Nanobody substitutions against a bacterial HTH cro/C1-type domain

The target is a bacterial HTH cro/C1-type domain-containing protein.

Target sequence: MNTLRQIIGNNIRNKRKILNIKQDELALLAEIDRSYMGRIERGEVNLTVDKLFQISLILKCEAAELLPNHEQLT

Starting nanobody, numbered sequentially along the chain: QVQLQESGGGLVQPGGSLRLSCAASGRILSIFLSSWFRQAPGKEREFVATAVESGGSTFYADSVQGRFTVSRDNAKNTVYLQMNSLKPEDTAVYYCAILLEDSSGIVNLYWGQGTQVTVSS

Predicted complex (target, then binder):
Amino acid sequence: MNTLRQIIGNNIRNKRKILNIKQDELALLAEIDRSYMGRIERGEVNLTVDKLFQISLILKCEAAELLPNHEQLT
Amino acid sequence: QVQLQESGGGLVQPGGSLRLSCAASGRILSIFLSSWFRQAPGKEREFVATAVESGGSTFYADSVQGRFTVSRDNAKNTVYLQMNSLKPEDTAVYYCAILLEDSSGIVNLYWGQGTQVTVSS
């Protein structure tokens, strides 16, 4: 079972790759430290709601698309 | 063949203003967002501002909030950075980056070559 952080991190990574945005480029765009961005995508740390919304706008999606749905949590 | 060209940099006194332009050329289907970054001597490149095409949202680094304004002219595929109340710490090479879809349907983040802004005290 994936943790909440792992699901969010995987969704960010998948959306980023669809747009051909490198991980360090997403870090630059979101004003996030380069190594911290890697940890976010691996689900090793939390991110704030403000950063989640900022990342969703960069990735051309709704913030809700980065969050798990009920089925993923059960 | 998408290319970005920055312009509008120069030397200005503290408190002054400059407007940077970044024109995207080539066969572009759509633009998703446009961003400005800067790099001062001996420092890492840092975020300045972003304009998101969908919904018109803008974001600014704390250091420039209230002084800089990002805008765009979609007919010219051009993004602007209006810089007011300039300070010596704003001295840097300014880069634009645009996330766009080219005529082949491929999405990439494209980077310009940079334009120098110098604010002398």

All structures and binding effects here are computed, so they are plausible estimates rather than measurements.

Does the S35N/L109K variant lose affinity compared with the reference, the best design so far? The binder's Ser35 in CDR1 grazes target Leu29, and its Leu109 in CDR3 rests against target Glu25.

Prediction: Yes, affinity is lost. The variant has no reliable binding pose. Lysine could in principle pair with glutamate, but no benefit shows, and either substitution may be responsible.

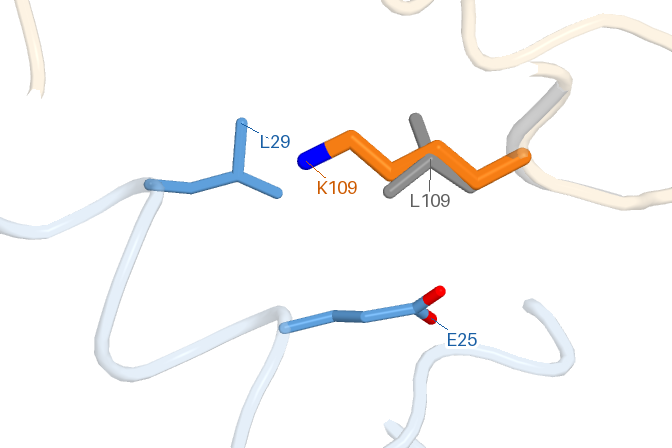
L109K, overlaid on the reference pose, with the old side chain gray, the new one orange and target Glu25 and Leu29 blue. Only one of the repeated predictions is pictured each time, with dashes for its possible hydrogen bonds; the text counts only contacts that most of the models share.

Does L109Y, which replaces only that leucine against target Glu25, strengthen the binder's hold?

Prediction: No, binding gets weaker. Again the pose is uncertain. Since both variants lacking Leu109 fare worse, this spot may suit a compact aliphatic side chain.

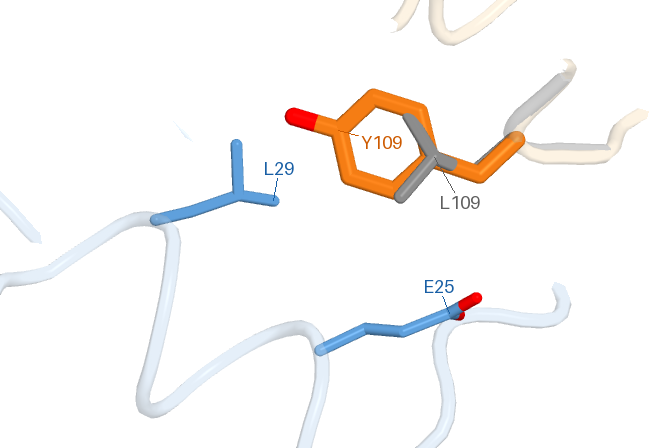
L109Y, overlaid on the reference pose, beside target Glu25 and Leu29.

Is the F32L/S35N version a better binder than the reference? In the binder's CDR1, Phe32 lies against target Lys60, while Ser35 only brushes target Leu29.

Prediction: No, it is a poorer binder, with no dependable pose. Leucine may cover the lysine less well than a ring, or asparagine may fit badly near Leu29; the two effects cannot be separated.

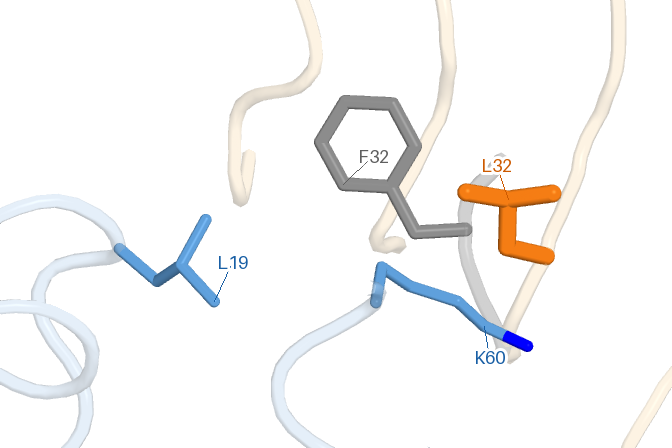
F32L with target Leu19 and Lys60.

If the binder carried F59W, would its binding get stronger? Its Phe59, in CDR2, sits against target Leu57.

Prediction: Yes, it would get stronger. Trp59 keeps the Leu57 contact and also reaches target Gln54 and Ile58. The larger indole ring probably buries more of this largely hydrophobic helix face. F59W enters the reference.

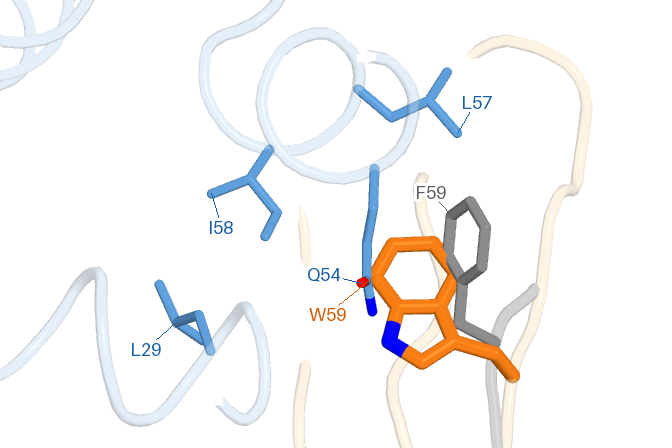
F59W with target Leu29, Gln54, Leu57 and Ile58.

Does the I106Y/N108G variant lose affinity? In the binder's CDR3, Ile106 just reaches target Asn20, and Asn108 skims target Leu19 and Asn20.

Prediction: No, it gains affinity. Tyr106 now packs against Asn20, while Gly108 stays in faint contact with both residues. The ring may offer the asparagine's amide a flat surface, and glycine may help the loop settle. Neither can be credited alone, and both are carried forward.

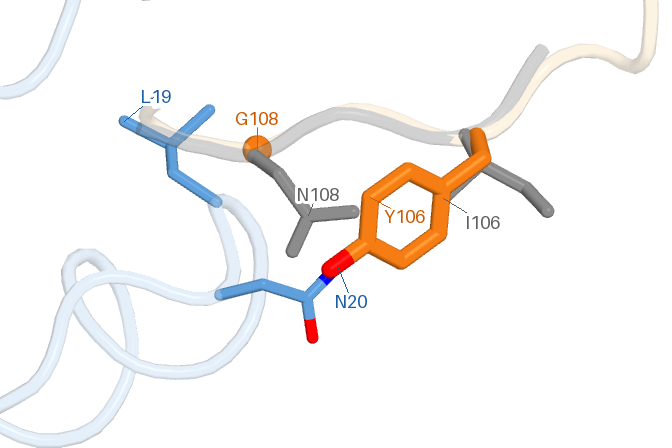
I106Y/N108G with target Leu19 and Asn20.

Does F32N/V107I strengthen the binder's hold? Its Phe32 leans on target Lys60, and its Val107 in CDR3 touches target Leu19 while making a backbone hydrogen bond to Asn20.

Prediction: No, binding gets weaker. Asn32 and Ile107 keep the same partners, hydrogen bond included, so the contacts alone do not explain the drop. The smaller, polar asparagine may make a poorer surface for the lysine.

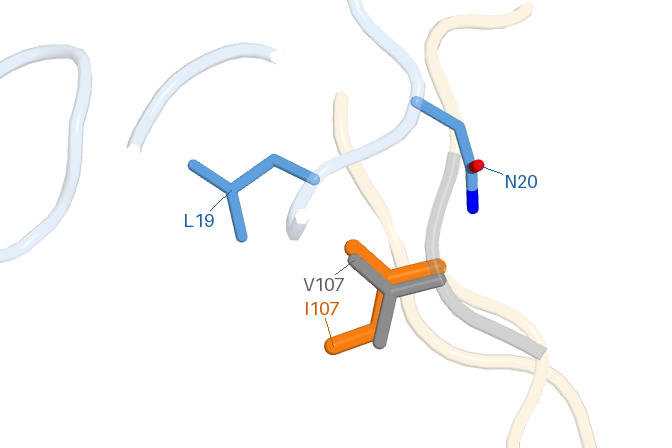
V107I with target Leu19 and Asn20.

Is the V52F/V107I version a better binder than the reference? The binder's Val52, in CDR2, has only a glancing contact with target Leu57, and Val107 engages target Leu19 and Asn20.

Prediction: No, it is a far poorer binder. No trustworthy pose emerges, so there are no contacts to explain the loss. Both substitutions add bulk, but the result may be particular to this combination.

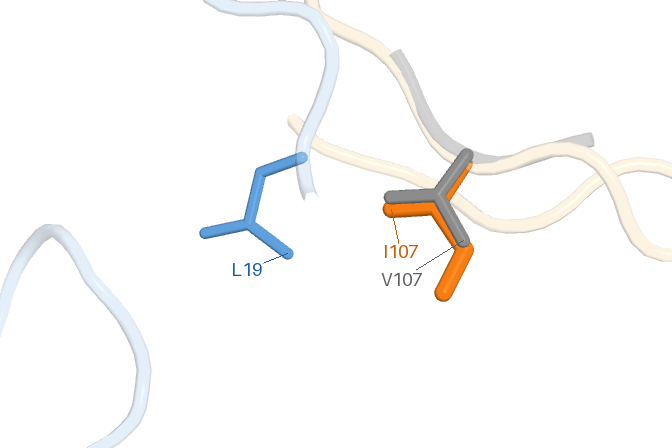
V107I, overlaid on the reference pose, beside target Leu19.

If the binder carried only F32N, replacing the ring against target Lys60, would its binding get stronger?

Prediction: No, it would weaken instead. Asn32 still touches Lys60, yet this substitution is enough to cause a loss. Lysine has a long hydrocarbon stem beneath its charge, which a broad ring probably covers better than a small amide.

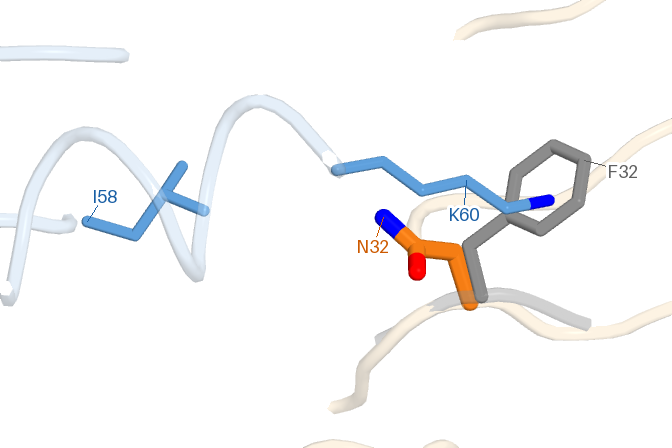
F32N with target Ile58 and Lys60.

Does the F32K/Y106I variant lose affinity? It replaces the binder's rings against target Lys60 and Asn20, respectively.

Prediction: Yes, a great deal of affinity is lost, and the pose becomes unreliable. Lys32 would put a positive charge beside the target's own lysine, and Ile106 reached Asn20 only marginally in the starting design. Both may contribute.

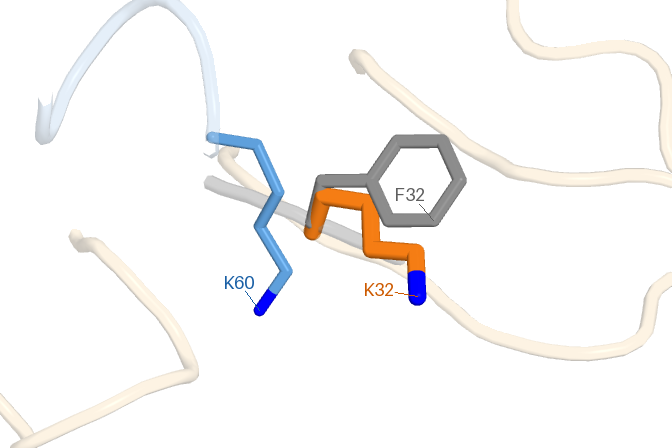
F32K with target Lys60.

Does S57Y/Y106W strengthen the binder's hold? Its Ser57, in CDR2, grazes target Leu57, and its Tyr106 rests on target Asn20.

Prediction: No, binding gets weaker. Tyr57 makes fuller contact with the target's Leu57 and Trp106 stays on Asn20, so the contacts leave the loss unexplained. Tryptophan may fit the target's loop less well than tyrosine, though that substitution is not isolated.

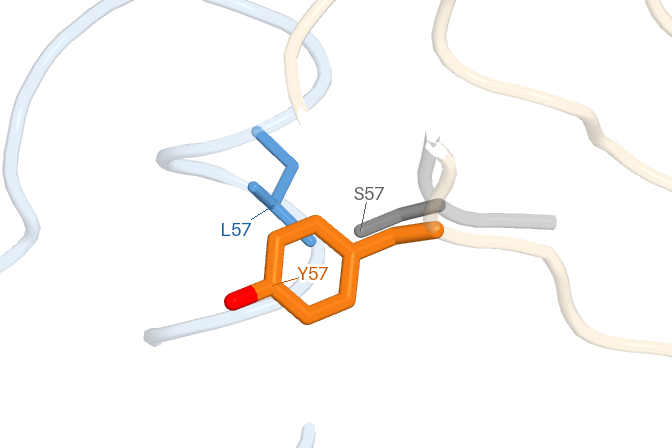
S57Y with target Leu57.

Is the version with V107I alone a better binder than the reference? The binder's Val107 meets target Leu19 and hydrogen-bonds through the backbone to Asn20.

Prediction: No, they are on par, and the reference keeps valine. Ile107 preserves both interactions. A backbone bond needs no particular side chain, and the extra carbon apparently adds little. This also suggests that F32N drives the loss in F32N/V107I.

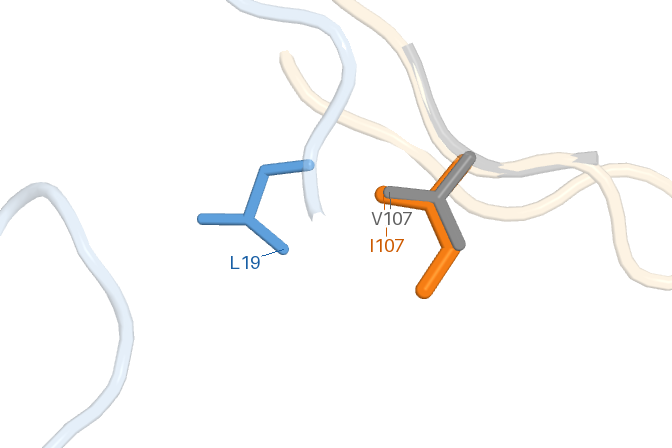
V107I with target Leu19.

If the binder carried F32Y, adding a hydroxyl to the ring against target Lys60, would its binding get stronger?

Prediction: No, binding would stay about the same, so Phe32 remains. Tyr32 lies against Lys60 too. The aromatic ring seems to be what matters, with the hydroxyl tolerated but unrewarded.

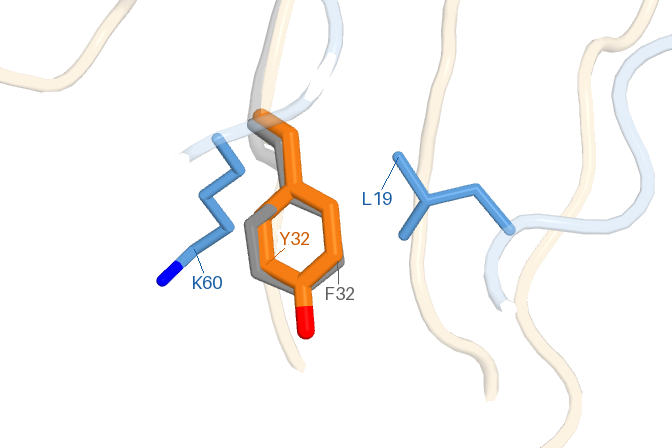
F32Y with target Leu19 and Lys60.

Does the F32N/G108D variant lose affinity? The binder's Phe32 covers target Lys60, and its Gly108 lightly touches target Leu19 and Asn20.

Prediction: Yes, affinity falls sharply, and no dependable pose remains. F32N alone costs less, which suggests that Asp108 adds to the damage. It may restrict the loop or place a charge unfavorably near the leucine.

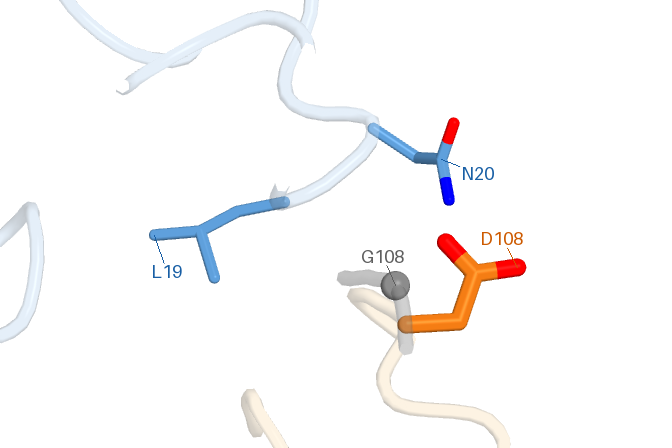
G108D, overlaid on the reference pose, beside target Leu19 and Asn20.

Does S57N/G108L strengthen the binder's hold? Its Ser57 just brushes target Leu57, as its Gly108 does target Leu19 and Asn20.

Prediction: No, binding gets much weaker, and the pose is uncertain. Asn57 may share the blame. Still, both variants that replace Gly108 fare very badly, one with a charged and one with a hydrophobic residue, hinting that CDR3 benefits from glycine's small size or flexibility.

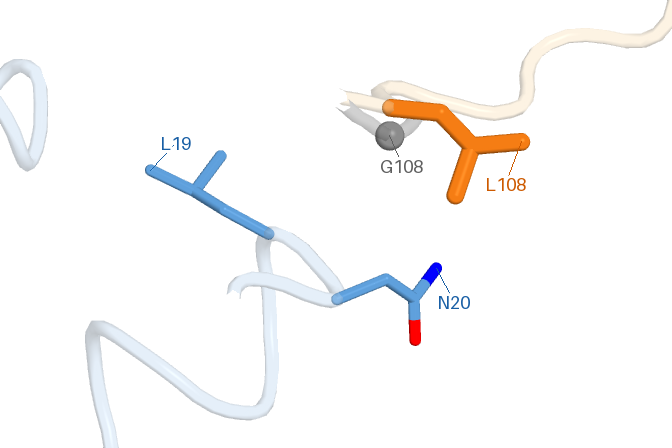
G108L with target Leu19 and Asn20.

Is the F32D/W59S version a better binder than the reference? The binder's Phe32 lies on target Lys60, and its Trp59 spans target Gln54, Leu57 and Ile58.

Prediction: No, it is a poorer binder. Asp32 stays against Lys60 and forms a salt bridge with it, but Ser59 has no consistent contact with the target. The charge pair evidently does not make up for removing two rings, although its own worth is unknown.

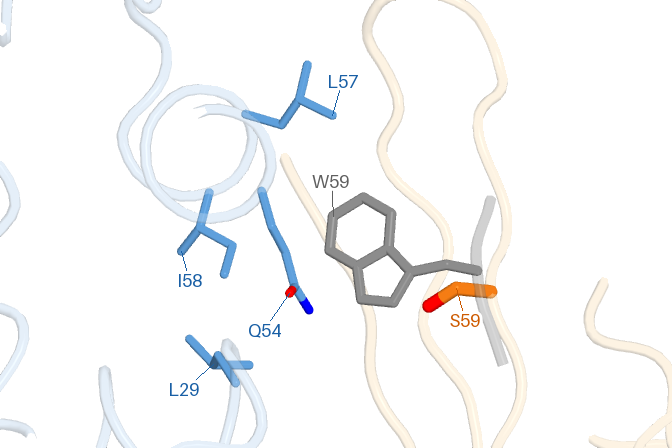
W59S with target Leu29, Gln54, Leu57 and Ile58.

If the binder carried F32P/W59F, would its binding get stronger? These substitutions replace the ring on target Lys60 and the indole on target Gln54, Leu57 and Ile58.

Prediction: No, it would weaken greatly instead, leaving no credible pose. Phe59 undoes an earlier gain, while proline removes the ring at position 32 and may distort CDR1.

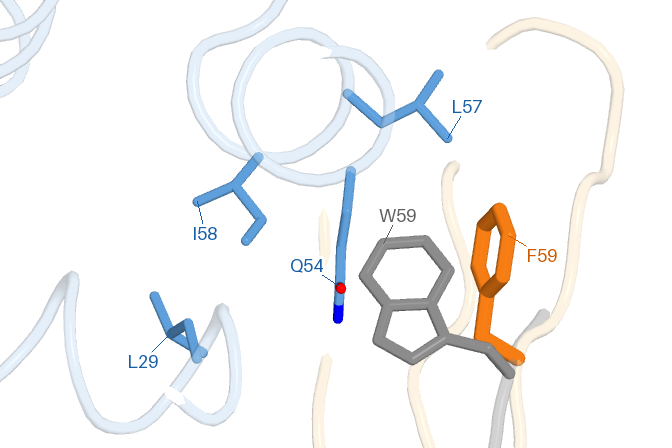
W59F with target Leu29, Gln54, Leu57 and Ile58.

Does the V52F/S57W variant lose affinity? The binder's Val52 and Ser57, both in CDR2, make only slight contact with target Leu57.

Prediction: No, it gains affinity. Phe52 packs against target Leu57 and Ile58, Trp57 settles on the same leucine, and the binder's framework Arg45 gains contact with target Leu28. With Trp59, the new rings probably enclose the hydrophobic patch more fully. Given the large loss with V52F/V107I, Phe52 may depend on its surroundings, and neither substitution earns the credit alone. Both join the reference.

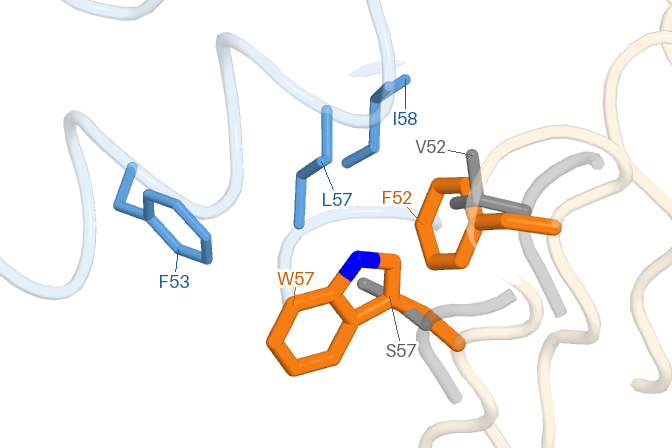
V52F/S57W with target Phe53, Leu57 and Ile58.

Does F52V/W59F strengthen the binder's hold? Its Phe52 and Trp59 both press on target Leu57 and Ile58, and Trp59 also meets target Gln54.

Prediction: No, binding gets weaker. Val52 only grazes Leu57, and Phe59 keeps Gln54 and Leu57, so neither reaches Ile58. The binder's Trp57 picks up target Phe53, but this apparently cannot offset the thinner coverage of the helix.

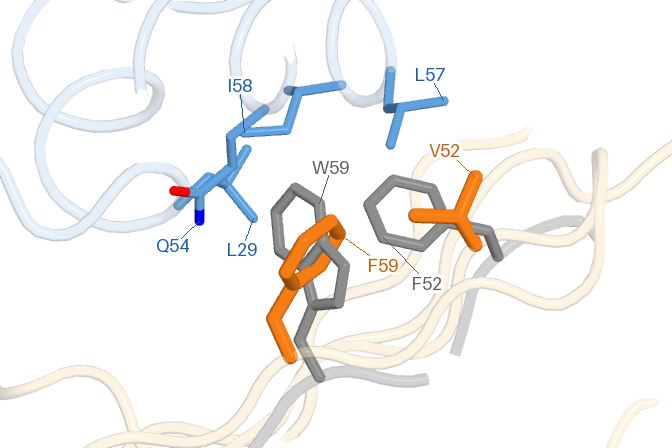
F52V/W59F with target Leu29, Gln54, Leu57 and Ile58.

The best design overall carries V52F/S57W/F59W/I106Y/N108G. It is predicted to bind far better than the starting nanobody, with a confidently modelled interface.

Final sequence: QVQLQESGGGLVQPGGSLRLSCAASGRILSIFLSSWFRQAPGKEREFVATAFESGGWTWYADSVQGRFTVSRDNAKNTVYLQMNSLKPEDTAVYYCAILLEDSSGYVGLYWGQGTQVTVSS

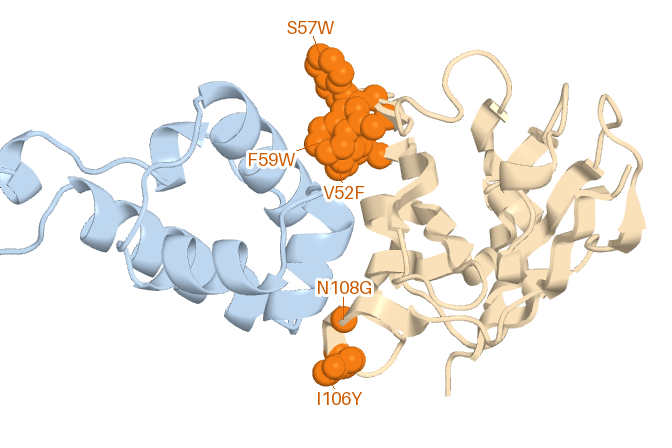
The final complex, with the target pale blue, the binder pale orange and side chains that differ from the start as orange spheres.

What does this target want from a binder?

The predictions favor broad aromatic coverage of the target helix bearing Gln54, Leu57 and Ile58. The binder's Trp59 has the clearest individual support, and Phe52 and Trp57 help as a pair. Nearby, target Lys60 is best served by phenylalanine or tyrosine at binder position 32.

At target Leu19 and Asn20, the predictions favor Tyr106 together with Gly108 in the binder, with valine or isoleucine at 107 keeping the backbone hydrogen bond. They also favor retaining the binder's Leu109 against target Glu25.

The remaining modelled contacts come from positions that are never varied. In the binder's framework, Phe37 meets target Leu28 and Leu29, Arg45 meets Leu28, Phe47 meets Glu31, and Trp111 rests on Leu28 while hydrogen-bonding to Glu25. In its loops, Leu33 meets target Ile58 and Leu99 meets target Ile21.

On the binder, the predictions argue against losing the ring at 32, shrinking Trp59 or putting tyrosine at 109. With less certainty, because they come only in pairs, they disfavor asparagine at 35, tryptophan at 106, and aspartate or leucine at 108. Trading aromatic packing for a possible charge pair is not favored in the variant that forms one.